Mutating a minibinder against a DUF2203 protein

The target is a DUF2203 domain-containing protein from Rubrobacteraceae.

Target sequence: MPNVSPSGGRGRRMEPPFEKLFTVEEANALLPKLTELLAEVAVRRDALRQRAPQVEPALRASLFNGGGRPASEYGVEAYRLYLAVDGVRSLGIVLRDLDSGLVDFPHLREGRVVFLCWRPPEERITHWHELDAGYAGRRPL

Starting binder: QITAEEFAQEILRAFLKQMEEKGKEDLKKEVERKAKKAKNASEKFKFLYEFAQKNPDYMDAFNLYFTLYILSIL

Structure prediction before any mutation:
């Protein structure tokens, strides 16, 4: 289901997409908390993936039978993963990749918005990239 | 691909249908109204989950669709 092309042009002035812009110091201060949150995400993600082949067929059959099944531990754990991910999002941080823990912090650099780029187990923020460049295009601070 | 908003909407639809079948029209209107106030899928999921926590008859519908959403992004 496509809705908007990722490469769509923006030739007009737009409102800033981010409510919070981090300094390098602010982002570094969050890394211990972020490391804990991402470790929880990884543990919960792996547990859910390991069980998914046993659970998914029954869930899809329930969908076609038009009713929900009784609450299950898998559903509770799925929501706990969501809460861990939402914990990262609520800090104003963009979580790019559940597997690596790659995150981007919105940051003002020389008058324009960029991303500070970090992933575990990097000790500190050491790189940035343009909004459209991604991890592969990141540059040293 | 099915978006987080579409999954949140499916949960809401299932809740509203269950309320309709049980004759709970006032509750249906209230839940529909509150769900429309959510600014994004995350706020809608939170509202629906908290509602199901307080109203356990709806938790199975929440778990079904929410788990399918999570599986779609694993």

All structures and effects on binding here are computational predictions, not measurements.

Problem: Binder Tyr49 rests on target Tyr79, and binder Leu74 on target Arg45, Leu48 and Arg49. Could alanine in place of Tyr49 and methionine in place of Leu74 weaken the interaction?

Solution: Yes, it likely weakens greatly, and no reliable bound arrangement emerges. Losing the ring against target Tyr79 is a plausible cause, though either mutation could be responsible.

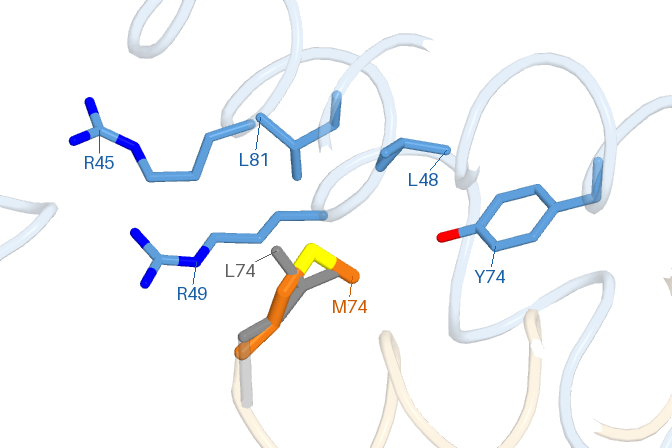
Methionine in place of Leu74 near target Arg45, Leu48 and Arg49, with the old side chain gray, the new orange and target residues blue. The close-ups each come from a single predicted structure, whose polar contacts are dashed; the discussion ignores those that don't recur across predictions.

Problem: Binder Leu64 touches target Leu59 and Ser62, while binder Tyr69 grazes target Tyr82. Valine in place of Leu64, arginine in place of Tyr69: gain, loss or wash?

Solution: A large predicted loss, with the binder's placement uncertain. Valine may reach too little of the target, or arginine's charge may suit this greasy helix face poorly.

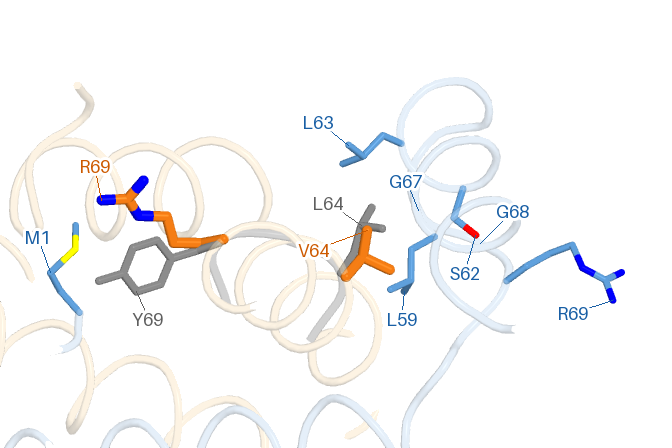
Valine at 64 and arginine at 69, with target Leu59, Ser62 and Leu63.

Problem: Binder Asn63 lies against target Gly75. Does alanine in place of Asn63, with phenylalanine in place of Tyr69, outperform the starting design?

Solution: Yes, in the prediction, and both mutations carry forward. Ala63 meets target Ser72 and Gly75, while Phe69 and binder Ser42 settle against target Tyr82. Shedding polar groups may ease close packing, though the credit cannot be divided.

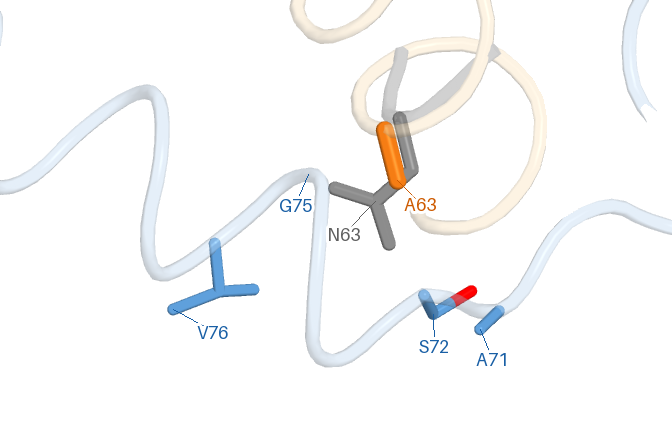
Alanine in place of Asn63 near target Ser72 and Gly75.

Problem: Binder Ala63 contacts target Ser72 and Gly75, and binder Ile70 contacts target Ala78. Isoleucine in place of Ala63 and arginine in place of Ile70 would impair recognition. True?

Solution: True, severe impairment is predicted, with no dependable model of the complex. Burying a charge against target Ala78 could be costly, as could isoleucine's branching close to the backbone.

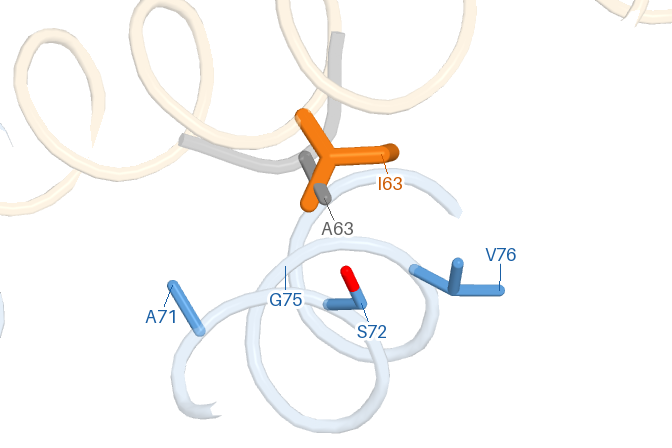
Isoleucine in place of Ala63 near target Ser72 and Gly75.

Problem: Binder Ala4 has no steady contact. Binder Thr67 touches target Leu59 and Tyr74 and hydrogen-bonds to target Gly75's backbone. What follows from proline in place of Ala4 and alanine in place of Thr67?

Solution: Probably stronger engagement, and both are kept. Ala67 retains the two packing partners without the hydrogen bond, and binder Leu68 leaves target Leu59. Pro4 makes no steady contact, so alanine's small size and helix preference are the likelier, though unisolated, explanation.

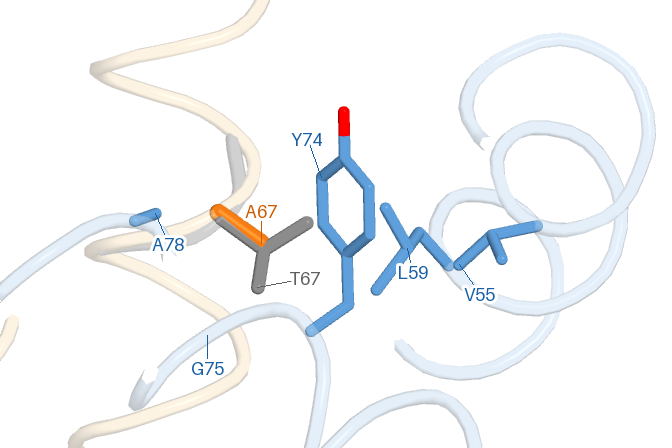
Alanine in place of Thr67 near target Leu59, Tyr74 and Gly75.

Problem: Binder Leu68 touches target Leu63, and binder Leu74 touches target Leu48 and Arg49. Could glutamine in place of Leu68 and valine in place of Leu74 weaken the interaction?

Solution: Yes, it likely does. The binder shifts, Gln68 only brushes target Glu56 and Arg60, and Val74 moves to target Arg45. The leucines may have held the helix in position through nonpolar packing.

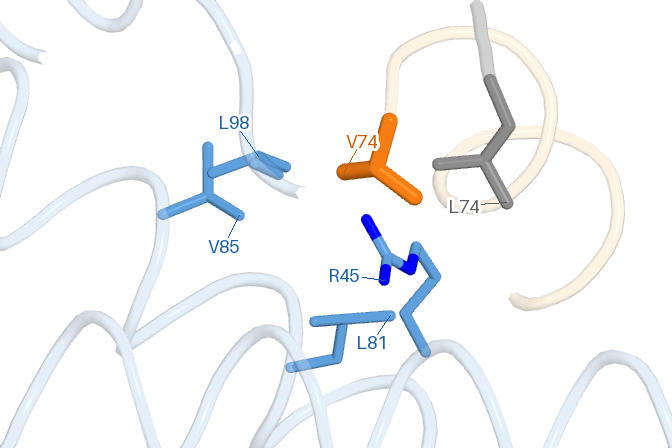
Valine in place of Leu74 near target Arg45 and Leu81, with the old binder overlaid on the new pose.

Problem: Binder Phe45 rests on target Tyr82, and binder Tyr49 on target Tyr79. Methionine in place of Phe45, phenylalanine in place of Tyr49: gain, loss or wash?

Solution: A predicted loss. Phe49 keeps its partner and Met45 reaches both tyrosines, but binder Ser42 and Phe69 lose target Tyr82. The ring at 45 may organize this cluster.

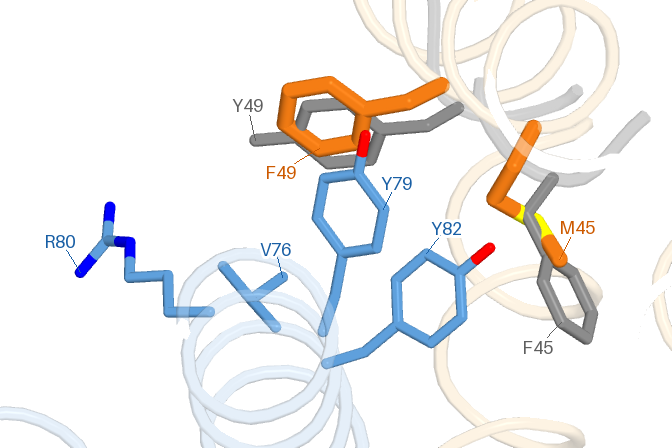
Methionine at 45 and phenylalanine at 49, with target Tyr79 and Tyr82.

Problem: Binder Leu64 meets target Leu59 and Ser62, and binder Leu71 meets target Ala52, Glu56 and Tyr74. Does isoleucine in place of Leu64, with tyrosine in place of Leu71, outperform the best design so far?

Solution: No, it is predicted to underperform. Tyr71 hydrogen-bonds to target Glu56 and reaches Leu59 but leaves Tyr74, while Ile64 leaves target Leu59. The new bond apparently cannot offset the altered packing.

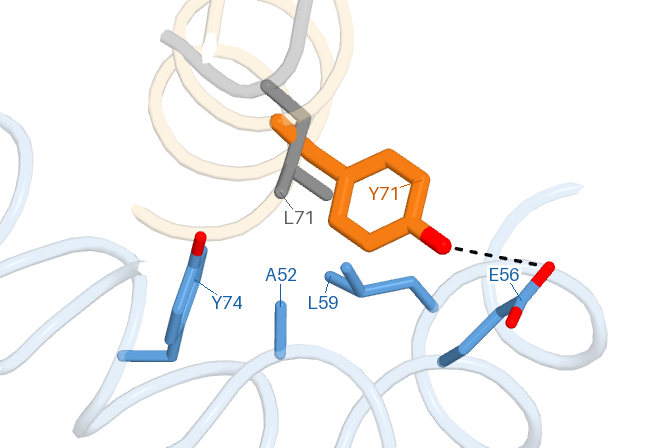
Tyrosine in place of Leu71 near target Ala52, Glu56, Leu59 and Tyr74.

Problem: Binder Phe66 lies against target Ala78, Tyr79 and Tyr82. Methionine in place of Phe66 would impair recognition. True?

Solution: Not true; recognition should improve, and Met66 is kept. It holds target Ala78 and Tyr79, while binder Ile70 gains target Tyr82 and binder Ser42 loses it. A flexible chain probably fits between the tyrosines more comfortably than a rigid ring.

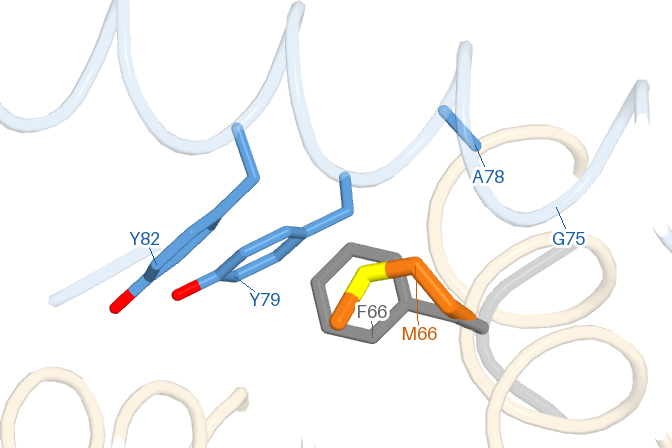
Methionine in place of Phe66 near target Ala78, Tyr79 and Tyr82.

Problem: Binder Ala63 faces target Ser72 and Gly75, and binder Ala67 faces target Leu59 and Tyr74. What follows from leucine in place of Ala63 and valine in place of Ala67?

Solution: Probably weaker engagement. Both keep their partners and Leu63 adds target Val76, but binder Asp60 loses its hydrogen bond to target Ser72. Valine, shaped like the earlier threonine, may crowd position 67.

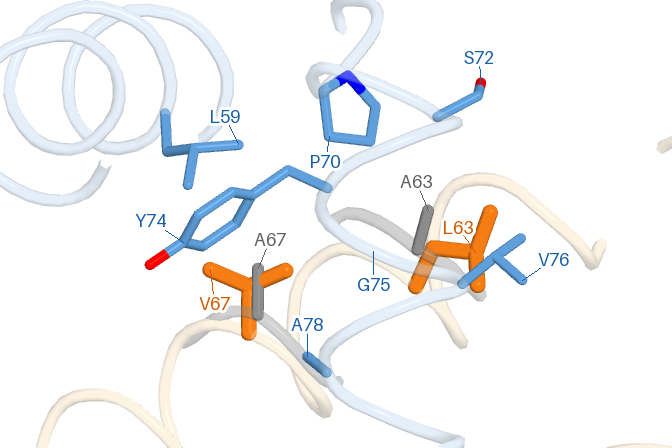
Leucine at 63 and valine at 67, with target Leu59, Ser72, Tyr74 and Gly75.

Problem: Binder Ser42 hydrogen-bonds to target Asp86, and binder Leu64 touches target Leu59, Ser62 and Leu63. Could threonine in place of Ser42 and tyrosine in place of Leu64 weaken the interaction?

Solution: Unlikely; it should stay similar, so neither is adopted. Thr42 bonds to and presses against target Tyr82 and Asp86, while Tyr64 keeps only target Leu59. The effects may cancel, or both may be small.

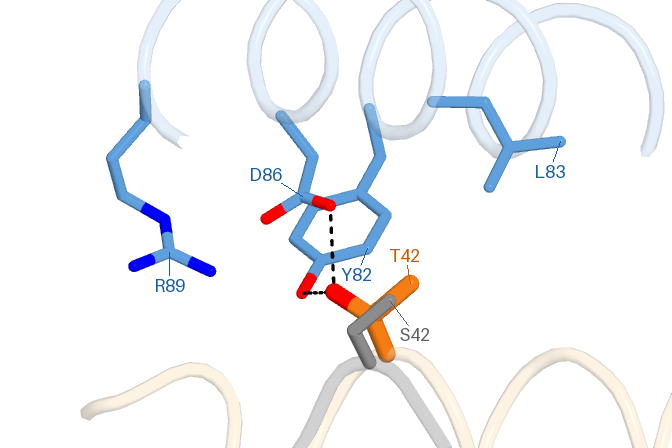
Threonine in place of Ser42 near target Tyr82 and Asp86.

Problem: Binder Leu16, in the first helix, has no steady target contact. Valine in place of Leu16: gain, loss or wash?

Solution: A predicted wash. Valine also stays off the target, which probably explains the indifference.

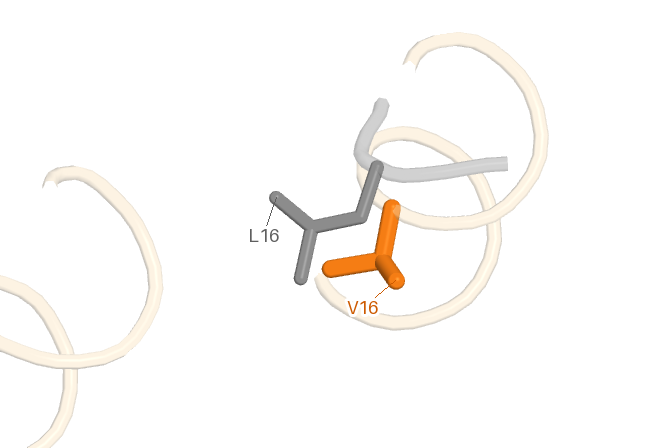
Valine in place of Leu16, with no target residue close enough to draw.

Problem: Binder Ser42 bonds to target Asp86, while the binder's loop residue Asn55 has no lasting partner. Does threonine in place of Ser42, with histidine in place of Asn55, outperform the best design so far?

Solution: No, predicted performance is on par. His55 stays clear, and Thr42 again engages target Tyr82 and Asp86. The hydroxyl shared by serine and threonine may be all this spot needs.

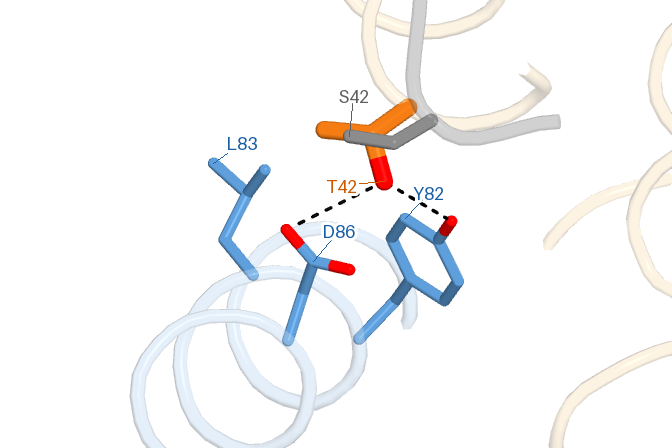
Threonine in place of Ser42 beside target Tyr82, Leu83 and Asp86.

Problem: Binder Ala63 touches target Ser72 and Gly75, and binder Tyr65 touches target Leu63. Isoleucine in place of Ala63 and leucine in place of Tyr65 would impair recognition. True?

Solution: True, and the predicted drop is large. Ile63 adds target Val76, but Leu65 loses contact, binder Asp60 releases target Ser72, and binder Phe69 and Ile70 leave target Tyr82. Isoleucine at 63 is again suspect, though never tested alone.

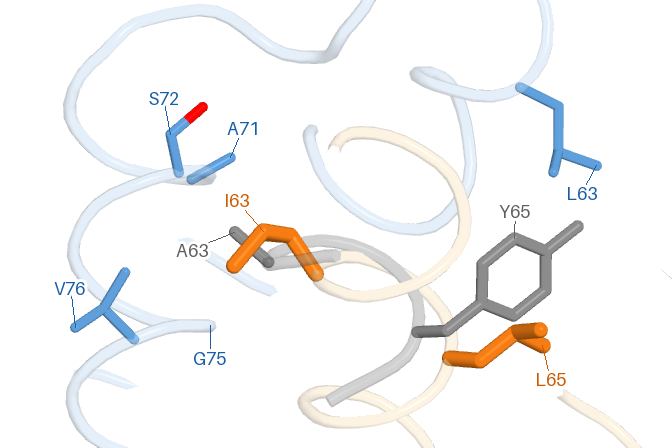
Isoleucine at 63 and leucine at 65, with target Leu63, Ser72, Gly75 and Val76.

Problem: Binder Ala63 sits against target Ser72 and Gly75. What follows from glycine in place of Ala63?

Solution: Probably no change in engagement. Gly63 only skims target Gly75, suggesting that alanine's methyl contributes little.

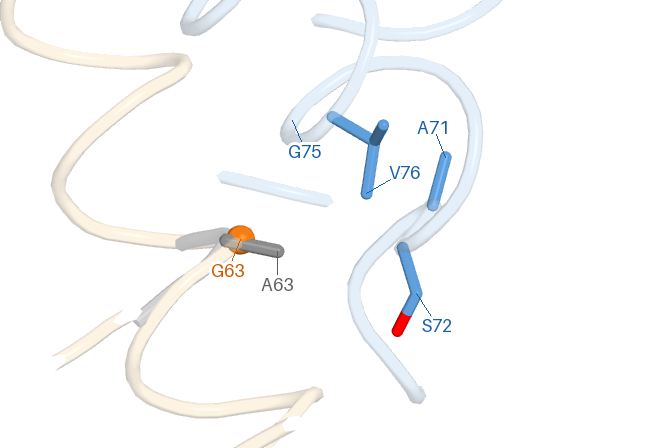
Glycine in place of Ala63 near target Ser72 and Gly75.

Problem: Binder Ala63 meets target Ser72 and Gly75, and binder Leu71 meets target Ala52, Glu56 and Tyr74. Could tyrosine in place of Ala63 and isoleucine in place of Leu71 weaken the interaction?

Solution: Unlikely; it should stay similar. Ile71 keeps leucine's partners, and Tyr63 adds target Val76. Bulk alone therefore seems not to explain the earlier losses involving position 63; shape or the accompanying mutations may matter more.

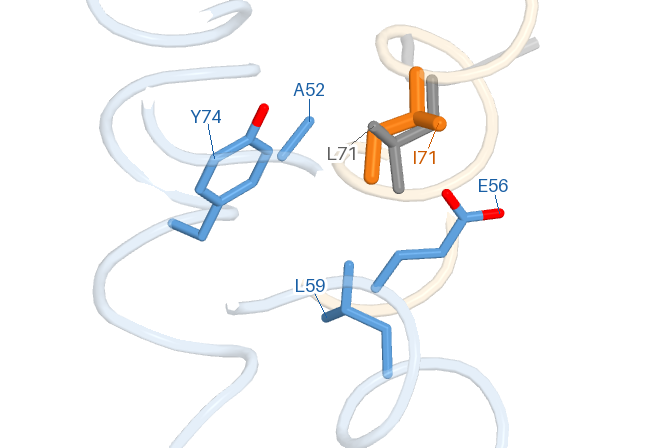
Isoleucine in place of Leu71 near target Ala52, Glu56 and Tyr74.

Problem: Binder Gln1 and Ala14 lack steady target contacts. Arginine in place of Gln1, serine in place of Ala14: gain, loss or wash?

Solution: A wash is expected, presumably because neither replacement engages the target.

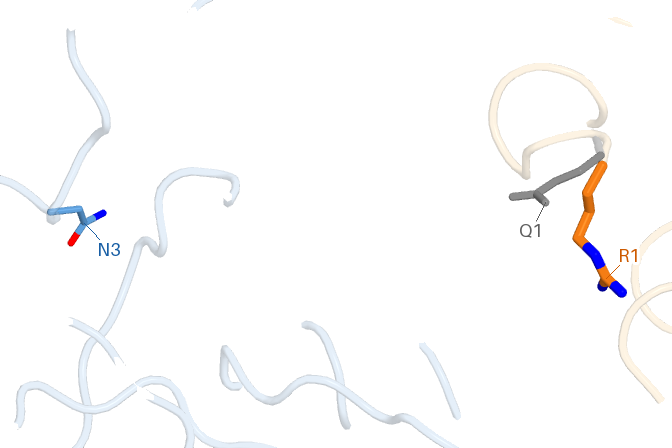
Arginine in place of Gln1 near target Asn3.

Problem: Binder Ala14 is off the interface, and binder Ser42 bonds to target Asp86. Does serine in place of Ala14, with threonine in place of Ser42, outperform the best design so far?

Solution: No, it is modelled as on par. Ser14 stays uninvolved, Thr42 adds target Tyr82, and binder Lys46 reaches target Leu83, extra contacts that apparently count for little.

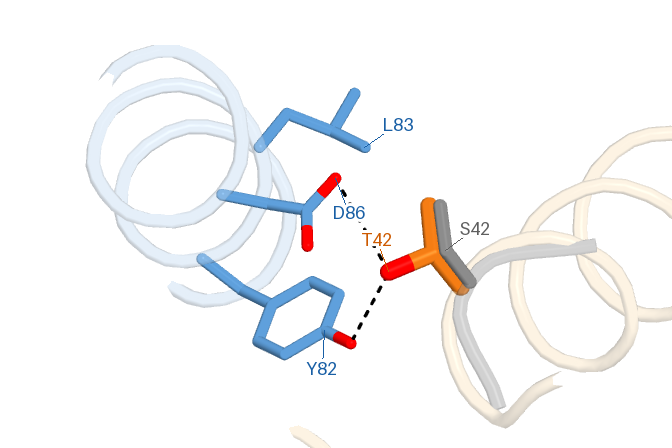
Threonine in place of Ser42 with target Tyr82, Leu83 and Asp86.

Problem: Binder Ser42 bonds to target Asp86, and binder Tyr49 rests on target Tyr79. Threonine in place of Ser42 and phenylalanine in place of Tyr49 would impair recognition. True?

Solution: Not true; recognition should stay steady. Thr42 engages target Tyr82 and Asp86, and Phe49 touches target Val76 and Tyr79. The hydroxyl at 49 looks dispensable, which points toward Met45 in that pair's earlier loss.

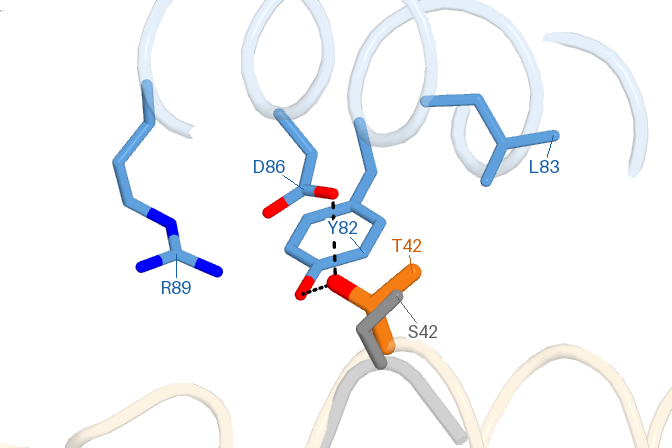
Threonine in place of Ser42 near target Tyr82, Asp86 and Arg89.

The best design overall comes from the Met66 trial and carries Pro4, Ala63, Met66, Ala67 and Phe69. Its modelled interface is confident, and it is predicted to bind far better than the start.

Final binder: QITPEEFAQEILRAFLKQMEEKGKEDLKKEVERKAKKAKNASEKFKFLYEFAQKNPDYMDAFALYMALFILSIL

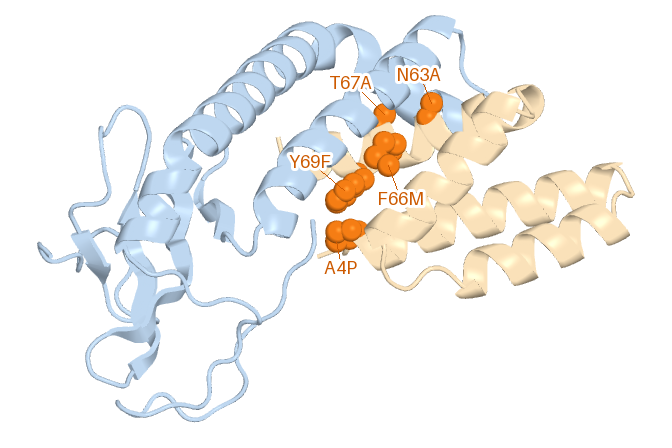
The final complex, target pale blue and binder pale orange, with side chains that differ from the start as orange spheres.

The predictions favor a largely nonpolar fourth helix on the binder, with alanine at 67 against target Leu59 and Tyr74, flexible methionine at 66 against target Ala78 and Tyr79, and leucine or isoleucine at 71. Alanine suffices at 63. Binder Leu64, Tyr65 and Leu68 cover target Leu63, and binder Leu74 meets target Leu48 and Arg49. Around target Tyr79 and Tyr82, the models favor rings at binder positions 45, 49 and 69 and isoleucine at 70, with a hydroxyl at 42 for target Asp86 and binder Asp60 bonding to target Ser72.

On evidence from paired mutations, the predictions discourage arginine at 69 or 70, isoleucine at 63, valine at 67, tyrosine at 71, glutamine at 68, replacing Leu74, and removing the rings at 45, 49 or 65. Extra contacts alone do not promise a predicted gain.